Antibody Fv variants against the thiamine biosynthesis protein ThiS

The surface this antibody Fv covers on ThiS, a thiamine biosynthesis protein from Alcaligenaceae, centers on strands displaying alanine and phenylalanine side chains. Adjoining loops add another phenylalanine and a glutamate, and a short helical stretch carries basic residues.

Target sequence: MSTLHISVNGTEHNIASGTTLAQLIAHLQSTAGQADDPAAVATAVNEVFIPRPKRGDTVLSEGDQVFTFSPITGG

Starting Fv: VH: QVQLVQSGAEVKKPGASVKVSCKASGYTFTDHWTHWVRQAPGQGLEWMGYINPENGYTKYNEKFKGKATMTSDTSASTAYMELSSLRSDDTAVYYCARYEDGDGITLGYWGQGTTVTVSS VL: DIVMTQSPSTLSASVGDRVTITCKASQSIDDHLAWYQQKPGKAPKLLISDADTLQSGVPSRFSGSGSGTEFTLTISSLQPDDFATYFCQQAQRLSATFGQGTKLEIK

In silico complex, binder last:
């Protein structure tokens, strides 16, 4: 089994090799008991902002730093 | 409404330290990262770093590594920045700021600034 | 680091003038650019996000444009309240960087 060691907001997570940012966000929301709502969070990988349409194309690598931010309210 | 209220102006001698506070209100403090920005007299804006209050994670601009220490107190909804070994070129206004909802970078909410003056 | 270069450094203009301030990024930042206004003794105020999105309460005479590496802030008809320093900021990376500023002065 290939696993990656990444961080989410400074906390270590172990994920399967080949996991995308979109899959990681869905998993984190599911684990927290939240609705699967990818619009509810903004994300960056290695300090680069990743827009929601690009998350499915963002494959995570060993040592990646993922940041999540509070949902956009936009008013 | 989002507010960031900073501690008052400080006058320090070279070699001293100073700790600037930034009290947040109008939002859940642990849900949003706090940025610190410096402005020397007559100069532009310099990003110093950010802190994640939820877990204490920090990132510093390399220029300020070893000079600045960012902490937070989640029970008081307050971010802190300590500047050590002060020199006259540390004289500046120091702002705390929070990004607007939408990304982690665009700074829509600013504290009023804390003037730190370092003089012999 | 993404270097942000503003021009001009100082701009003299009269009330009623149309002014344009330019910001260049050292690499593409797509549309992830913000503009700030700062008056003496005050914190910066966010005017524009995402290159062209006007913030609530900002007068419609302010507009932004650009993408990639070159961006402009335009004030269509200067008012007395607009004499200030303007900063751009890249919003592509969390390690924010600002332009050096453009001081807009009364002629």
């Amino acid at each position: 089994m290939s696993t990656l060691h990444i961080s989410v907001n400074g906390t270590e997570h172990n994920i399967a090799s080949g996991t995308t940012l979109a899959q990681l966000i869905a998993h984190l929301q599911s684990t927290a008991g939240q609705a699967d709502d990818p619009a509810a969070v903004a994300t960056a990988v290695n300090e680069v902002f990743i827009p929601r349409p690009k998350r499915g194309d963002t494959v995570l690598s060993e040592g990646d730093q993922v940041f999540t931010f509070s949902p956009i309210t936009g008013g | 409404q989002v507010q960031l209220v900073q501690s008052g102006a400080e006058v320090k001698k070279p070699g001293a330290s100073v700790k600037v506070s930034c009290k947040a209100s109008g939002y859940t403090f642990t849900d949003h990262w706090t940025h610190w920005v410096r402005q020397a007299p007559g100069q532009g804006l310099e990003w110093m770093g950010y802190i994640n209050p939820e877990n204490g994670y920090t990132k510093y601009n390399e220029k300020f590594k070893g000079k600045a220490t960012m902490t937070s107190d989640t029970s008081a909804s307050t971010a802190y920045m300590e500047l050590s070994s002060l020199r006259s070129d540390d004289t500046a206004v120091y702002y705390c700021a929070r990004y607007e909802d939408g990304d982690g970078i665009t700074l829509g909410y600013w504290g009023q600034g804390t003037t730190v003056t370092v003089s012999s | 680091d993404i270097v942000m270069t503003q021009s001009p450094s100082t701009l003299s203009a009269s009330v009623g003038d149309r002014v344009t301030i330019t910001c260049k990024a050292s690499q593409s930042i797509d549309d992830h650019l913000a503009w700030y206004q700062q008056k003496p003794g005050k914190a910066p105020k966010l005017l524009i996000s995402d290159a062209d999105t006007l913030q609530s309460g900002v007068p419609s005479r302010f507009s932004g444009s650009g993408s990639g590496t070159e961006f402009t802030l335009t004030i269509s008809s200067l008012q007395p309240d607009d004499f200030a320093t303007y900063f751009c900021q890249q919003a592509q990376r969390l390690s924010a960087t600002f332009g050096q500023g453009t001081k807009l002065e009364i002629k």

All structures and binding effects described here are computed, and none has been measured. Numbering runs sequentially along each chain. Binder residues are marked VH or VL, and unmarked residues belong to ThiS. Each step mutates the current lead, initially the starting Fv, and its mutations carry forward only if the variant takes over as lead.

1. VH Y57L changes a CDR-H2 tyrosine resting on G10 and F67, while VL R93G changes a CDR-L3 arginine that grazes N46, E47 and V48. Relative to the current lead, the pair is predicted to bind worse. The variant cannot be placed reliably on the target. Lost aromatic packing or a more flexible CDR-L3 could be responsible.

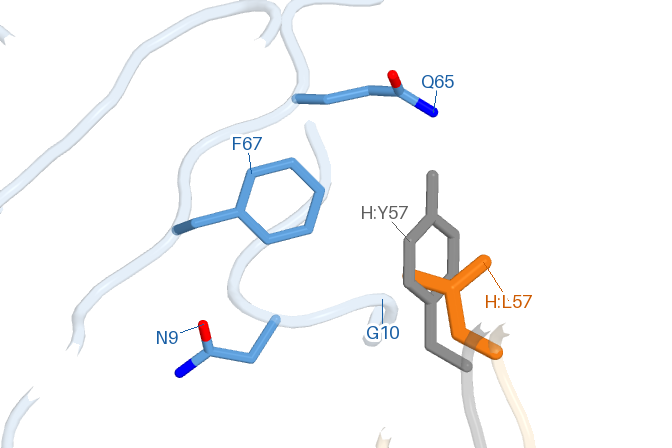
VH Y57L, with the old side chain in gray, the new one in orange, and target residues N9, G10, Q65 and F67 in blue. Here and below, any dashes link polar atoms that lie close in one sampled model; some don't hold up in repeat predictions, and the text doesn't count them.

2. VH D31S alters a CDR-H1 residue that brushes S70. Alongside it, VL L94W replaces a CDR-L3 leucine nestled among A44, E47, F67 and F69, with a main-chain hydrogen bond to E47. The computed effect on binding is strongly unfavorable. No dependable pose emerges, but I suspect tryptophan is too bulky for the leucine's niche.

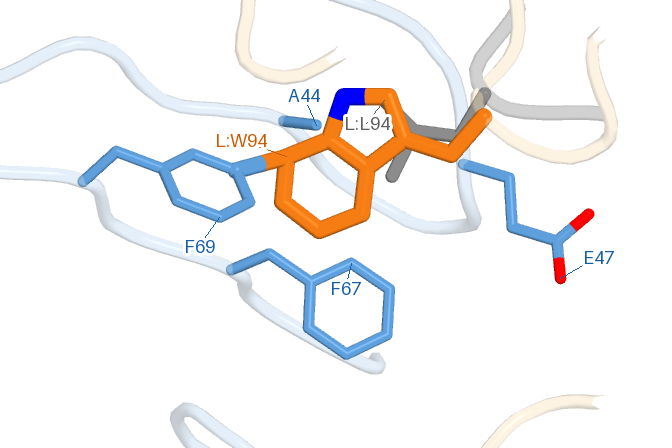
VL L94W beside target residues A44, E47, F67 and F69.

3. VH W33D replaces the CDR-H1 tryptophan lying against F67 and F69. All told, this variant is expected to bind the target more weakly. Its placement is uncertain, though a small carboxylate is presumably a poor partner for phenyl rings, covering little of them and being costly to bury.

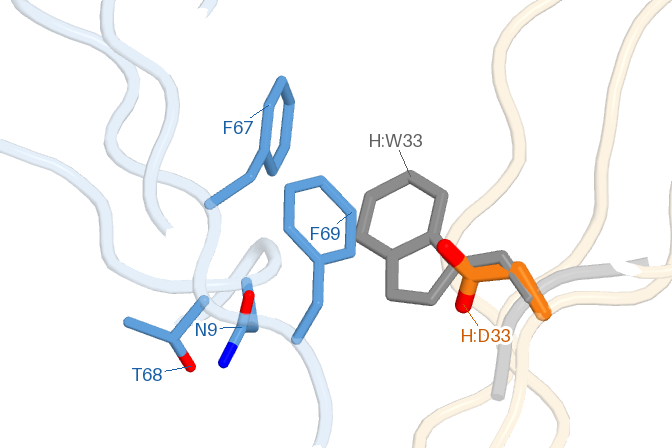
VH W33D, superposed on the earlier design's pose, with N9, F67, T68 and F69.

4. VH D103Y changes a CDR-H3 aspartate that touches F49, and VL S95F changes a CDR-L3 serine hydrogen-bonded to E47. The variant is about level with the current lead in predicted binding and is not kept. VH Y103 leans on A39 and hydrogen-bonds to its backbone, VH I105 reaches F49, and VL F95 finds no consistent partner. The gains and losses may simply cancel.

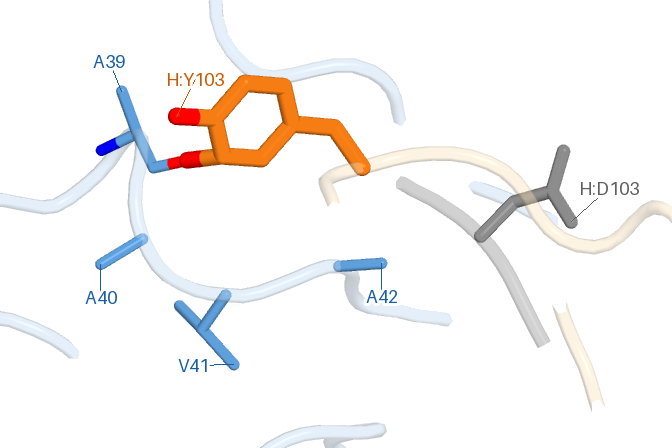
VH D103Y near A39, A40, V41 and A42, with the old binder superposed on the new pose.

5. VH W33Y changes the ring over F67 and F69, and VL Q92L changes a CDR-L3 residue whose backbone hydrogen-bonds to that of F49. Modelled binding after these mutations is stronger, and the variant becomes the current lead. VH Y33 touches F69 and hydrogen-bonds to N9. VL L92 keeps the backbone bond and adds packing against V48, while VH I105 meets F49. Leucine against valine is a plausible hydrophobic gain, although this step cannot separate the two mutations.

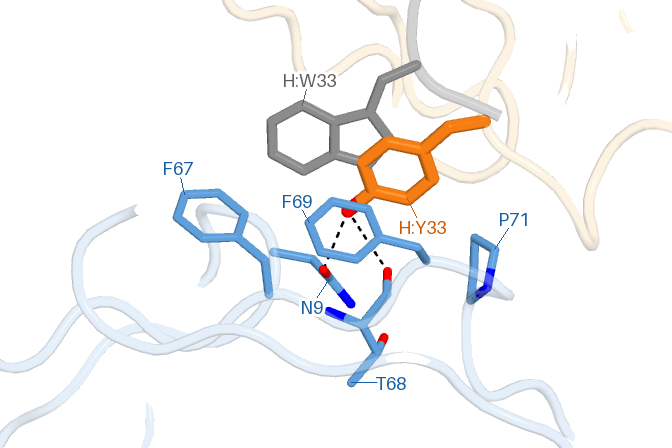
VH W33Y among N9, F67, T68, F69 and P71.

6. VH D103V removes an aspartate that now forms a salt bridge with R52. Applied to the current lead, it yields a looser predicted binder. The valine settles against A39, a small nonpolar contact that apparently does not repay the lost charge pairing with the helix.

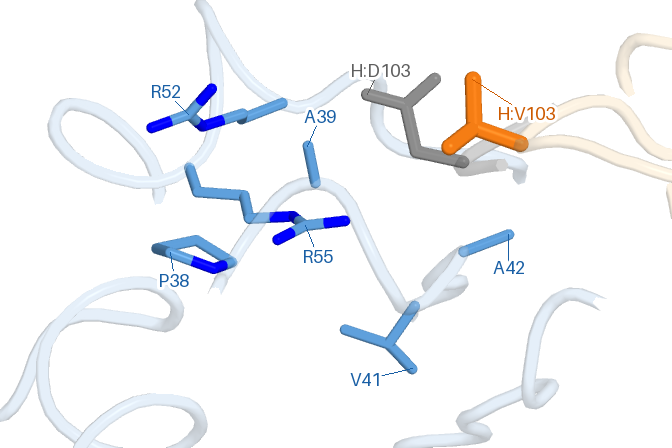
VH D103V with A39, V41, A42, R52 and R55.

7. VH Y33Q replaces the tyrosine contacting N9 and F69, and VH D103L replaces the aspartate paired with R52. Compared with the current lead, this combination is predicted to bind far worse. There is no trustworthy pose to inspect, but giving up an aromatic ring and a salt bridge together probably compounds the cost.

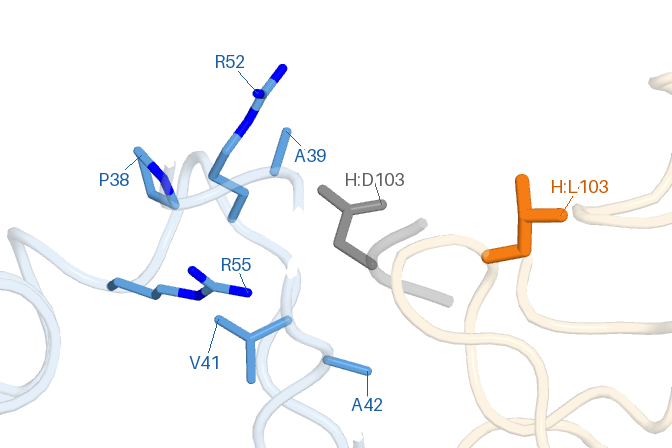
VH D103L, superposed on the earlier design's pose, with A39, A42, R52 and R55.

8. VH D31L replaces an aspartate now hydrogen-bonded to T73, and VH E100P changes a CDR-H3 residue with no persistent target contact. The predicted effect on binding is favorable, so both pass into the current lead. VH L31 skims S70 and P71, VH P100 still has no regular partner, and VH D103 gains packing against R52. These contacts explain little. Leucine may suit the neighborhood of P71, or proline may stiffen CDR-H3 in a useful shape.

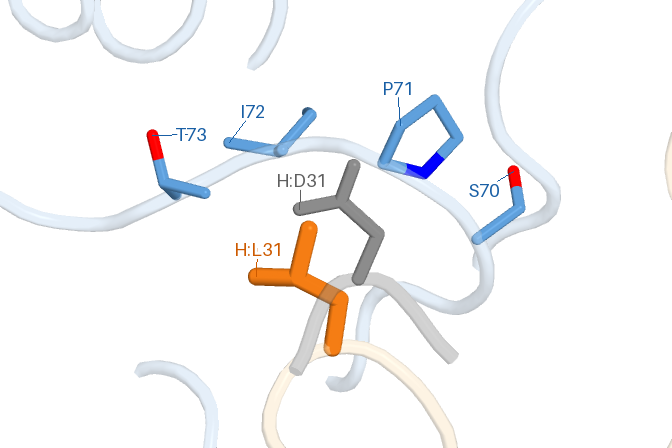
VH D31L alongside S70, P71, I72 and T73.

9. VH Y57K replaces the tyrosine on F67, and VL H32I replaces a CDR-L1 histidine lying against F49 and P51. Overall, the variant binds more weakly in the model. VH K57 turns to G10, touching it and hydrogen-bonding to its backbone, while VL I32 retains only F49. VH Y33 also leaves F67, VH N55 loses its bond to the N9 backbone, and VH D103 shifts from F49 to A39. Poorer coverage of the phenylalanines is a likely cause.

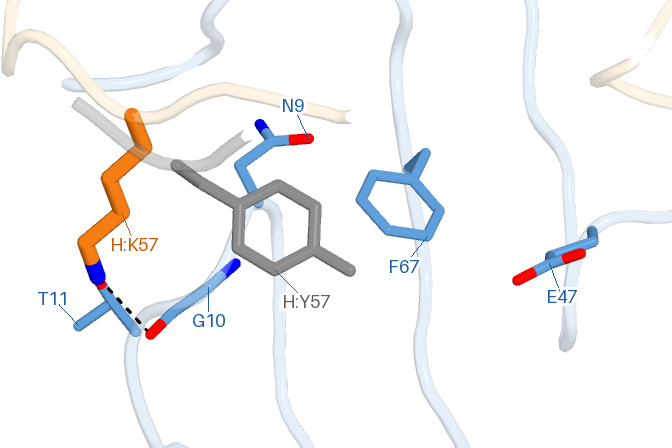
VH Y57K near N9, G10, T11, E47 and F67.

10. VL L94Y changes the leucine among A44, E47, F67 and F69, and VL S95E changes a serine now only brushing E47. This variant is a far weaker predicted binder than the current lead. VL Y94 keeps the leucine's partners, but VL E95 puts negative charge beside E47. VH Y33 loses F67, and VH D103 loses a salt bridge with R55. Both charge repulsion and crowding by the tyrosine could contribute.

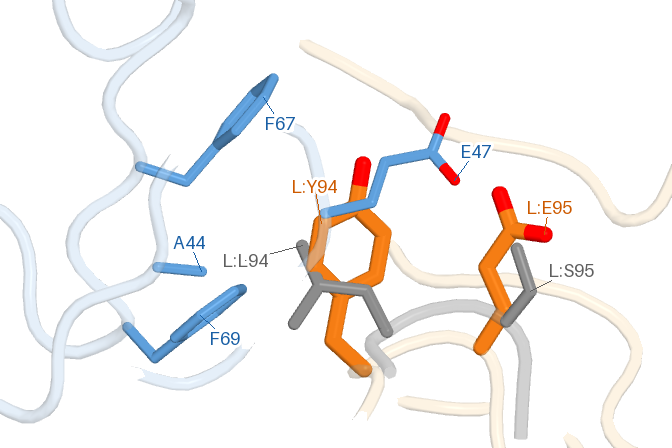
VL L94Y and VL S95E with A44, E47, F67 and F69.

11. VH Y50R replaces a CDR-H2 tyrosine hydrogen-bonded to E47, and VH G104I adds a side chain where CDR-H3 lightly touches A42 and F49. Computed binding after these mutations is much weaker. Yet VH R50 forms a salt bridge with E47, and VH I104 contacts A42, F49 and F69. Next door, however, VH D103 loses F49, P51 and its hydrogen bond to the R52 backbone. The isoleucine may displace the loop, or the arginine may fit poorly despite its charge.

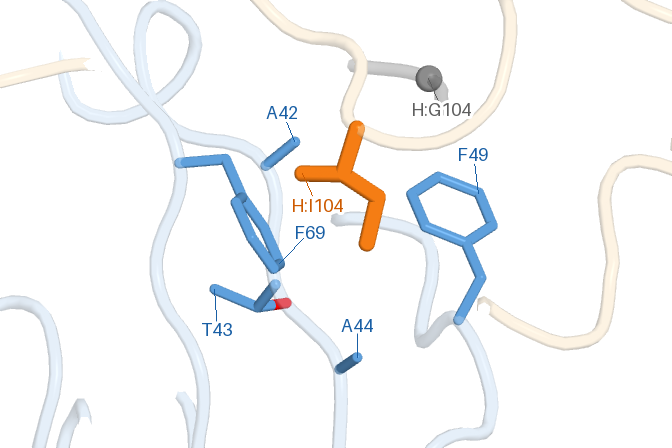
VH G104I with A42, A44, F49 and F69, the old binder superposed on the new pose.

12. VH L31D restores aspartate where leucine skims S70 and P71, and VH H32Y changes a CDR-H1 neighbor without a stable contact. Together they yield a binder expected to be looser. VH D31 makes glancing contact with F69, S70 and P71, VH Y32 grazes S70, and VH D103 comes off P51. The contacts offer no clear cause, though the result fits a preference for leucine at VH 31.

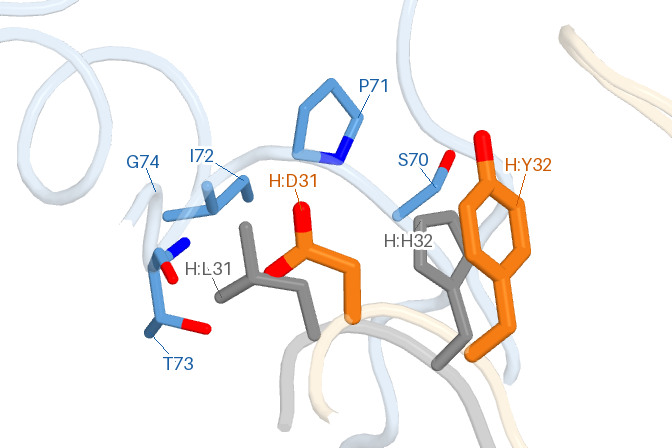
VH L31D and VH H32Y beside S70, P71, I72 and T73.

13. VH E54T changes a CDR-H2 glutamate with no regular target partner, and VL L92Y replaces the leucine on V48. Relative to the current lead, predicted binding is about the same, and neither is retained. VL Y92 preserves the V48 packing and the backbone bond to F49. VH T54 just reaches P71, and VH Y33 trades F67 for a hydrogen bond to the T68 backbone. Tyrosine seems able to do the leucine's job here.

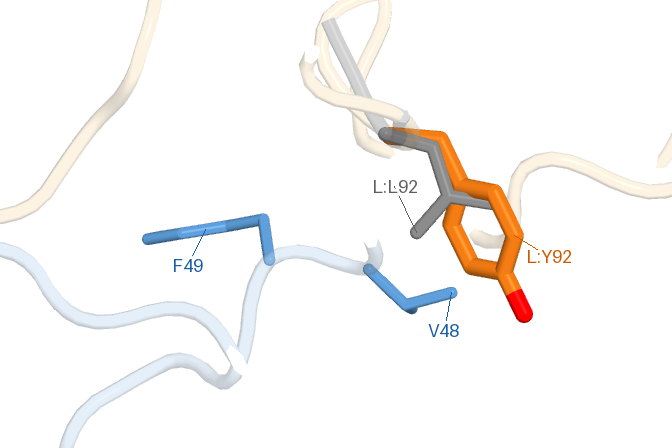
VL L92Y next to V48 and F49.

14. VL D30S removes a CDR-L1 aspartate salt-bridged to K54, and VL L92W enlarges the residue on V48. The computed verdict on binding is unfavorable. VL S30 has no lasting contact, VL W92 maintains the leucine's interactions, and VH Y33 slips off F67. The missing salt bridge is the simplest explanation, although the indole's bulk may also matter.

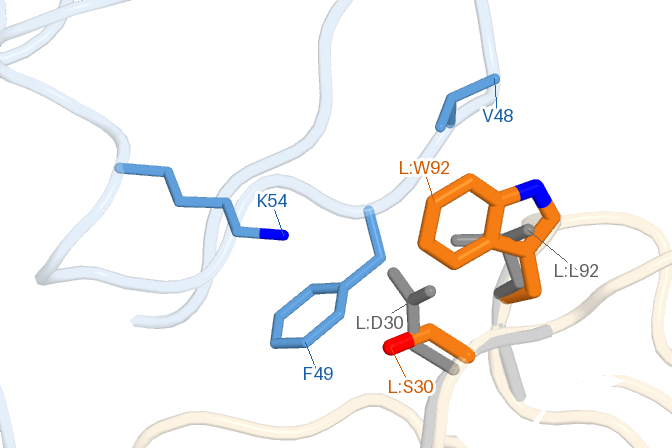
VL L92W and VL D30S with V48, F49 and K54.

15. VH Y33W restores the starting tryptophan in place of a tyrosine that now touches F67 and F69 and hydrogen-bonds to N9. All told, this variant is predicted to bind more strongly, and it becomes the current lead. VH W33 covers both phenylalanines without the N9 bond. VH N55 also loses its bond to N9, and VH D103 its packing on R52. The broader ring probably outweighs these losses, which suggests that the gain in step 5 comes from VL Q92L.

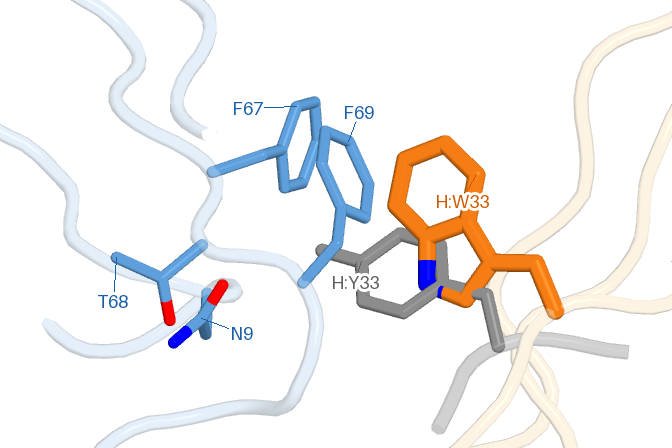
VH Y33W with N9, F67, T68 and F69.

16. VH D103F replaces an aspartate that here lies against F49, hydrogen-bonds to the R52 backbone and forms a salt bridge with R55. The variant is modelled as a far weaker binder than the current lead. It has no reliable pose, and a phenyl ring cannot supply either polar interaction. Tyrosine may be tolerated in step 4 because the aspartate there lacks these bonds, and because the tyrosine finds its own hydrogen bond.

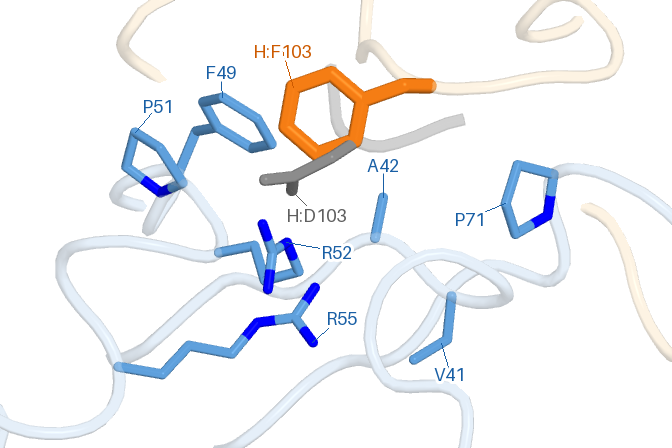
VH D103F with F49, P51, R52 and R55.

17. VL D30E lengthens the acid paired with K54, and VL L94Y replaces the leucine against A44, E47 and F69. Predicted binding after these mutations is much weaker. VL E30 keeps the salt bridge. VL Y94 still occupies the niche but loses the backbone bond to E47, while VH Y50 loses its hydrogen bond to E47 and VH K59 its packing there. The larger ring probably disturbs the fit, consistent with steps 2 and 10, although VL 94 is never mutated alone.

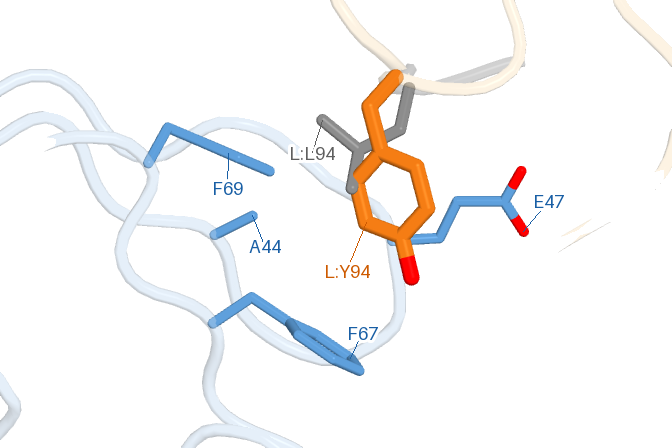
VL L94Y among A44, E47, F67 and F69.

The best design overall comes from step 15 and carries VH D31L, VH E100P and VL Q92L. It is predicted to bind far better than the starting Fv, with a confidently modelled interface.

Its sequence: VH: QVQLVQSGAEVKKPGASVKVSCKASGYTFTLHWTHWVRQAPGQGLEWMGYINPENGYTKYNEKFKGKATMTSDTSASTAYMELSSLRSDDTAVYYCARYPDGDGITLGYWGQGTTVTVSS VL: DIVMTQSPSTLSASVGDRVTITCKASQSIDDHLAWYQQKPGKAPKLLISDADTLQSGVPSRFSGSGSGTEFTLTISSLQPDDFATYFCQQALRLSATFGQGTKLEIK

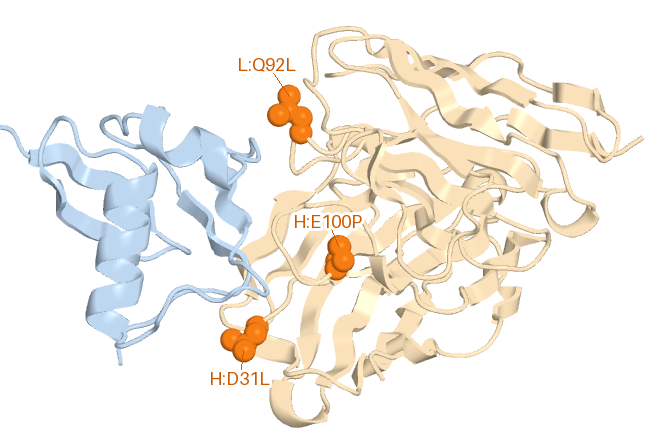
The whole final complex, with ThiS in pale blue, the Fv in pale orange, and side chains that differ from the start as orange spheres.

The predictions favor a binder that covers the target's phenylalanines with closely fitted nonpolar side chains. That means tryptophan at VH 33 over F67 and F69, tyrosine at VH 57 on F67, and leucine at VL 94 between A44, E47 and F69. VH Y99, VH I105 and VL H32 complete the cover. VL 92 appears to want a hydrophobic partner for V48, with leucine or tyrosine serving, and VH L31 and VH P100 are favored as a pair.

Around that core, the predictions favor acids facing the basic helix, with VH D103 at R52 and R55 and VL D30 at K54. They also favor keeping the CDR-L3 backbone bonds to E47 and F49, with VH Y50 and VH K59 beside E47. They argue most directly against a small charged residue at VH 33 and a nonpolar replacement for VH D103. With less certainty, because the mutations come in pairs, they argue against aromatic bulk at VL 94, an acid at VL 95, and isoleucine at VH 104 combined with arginine at VH 50.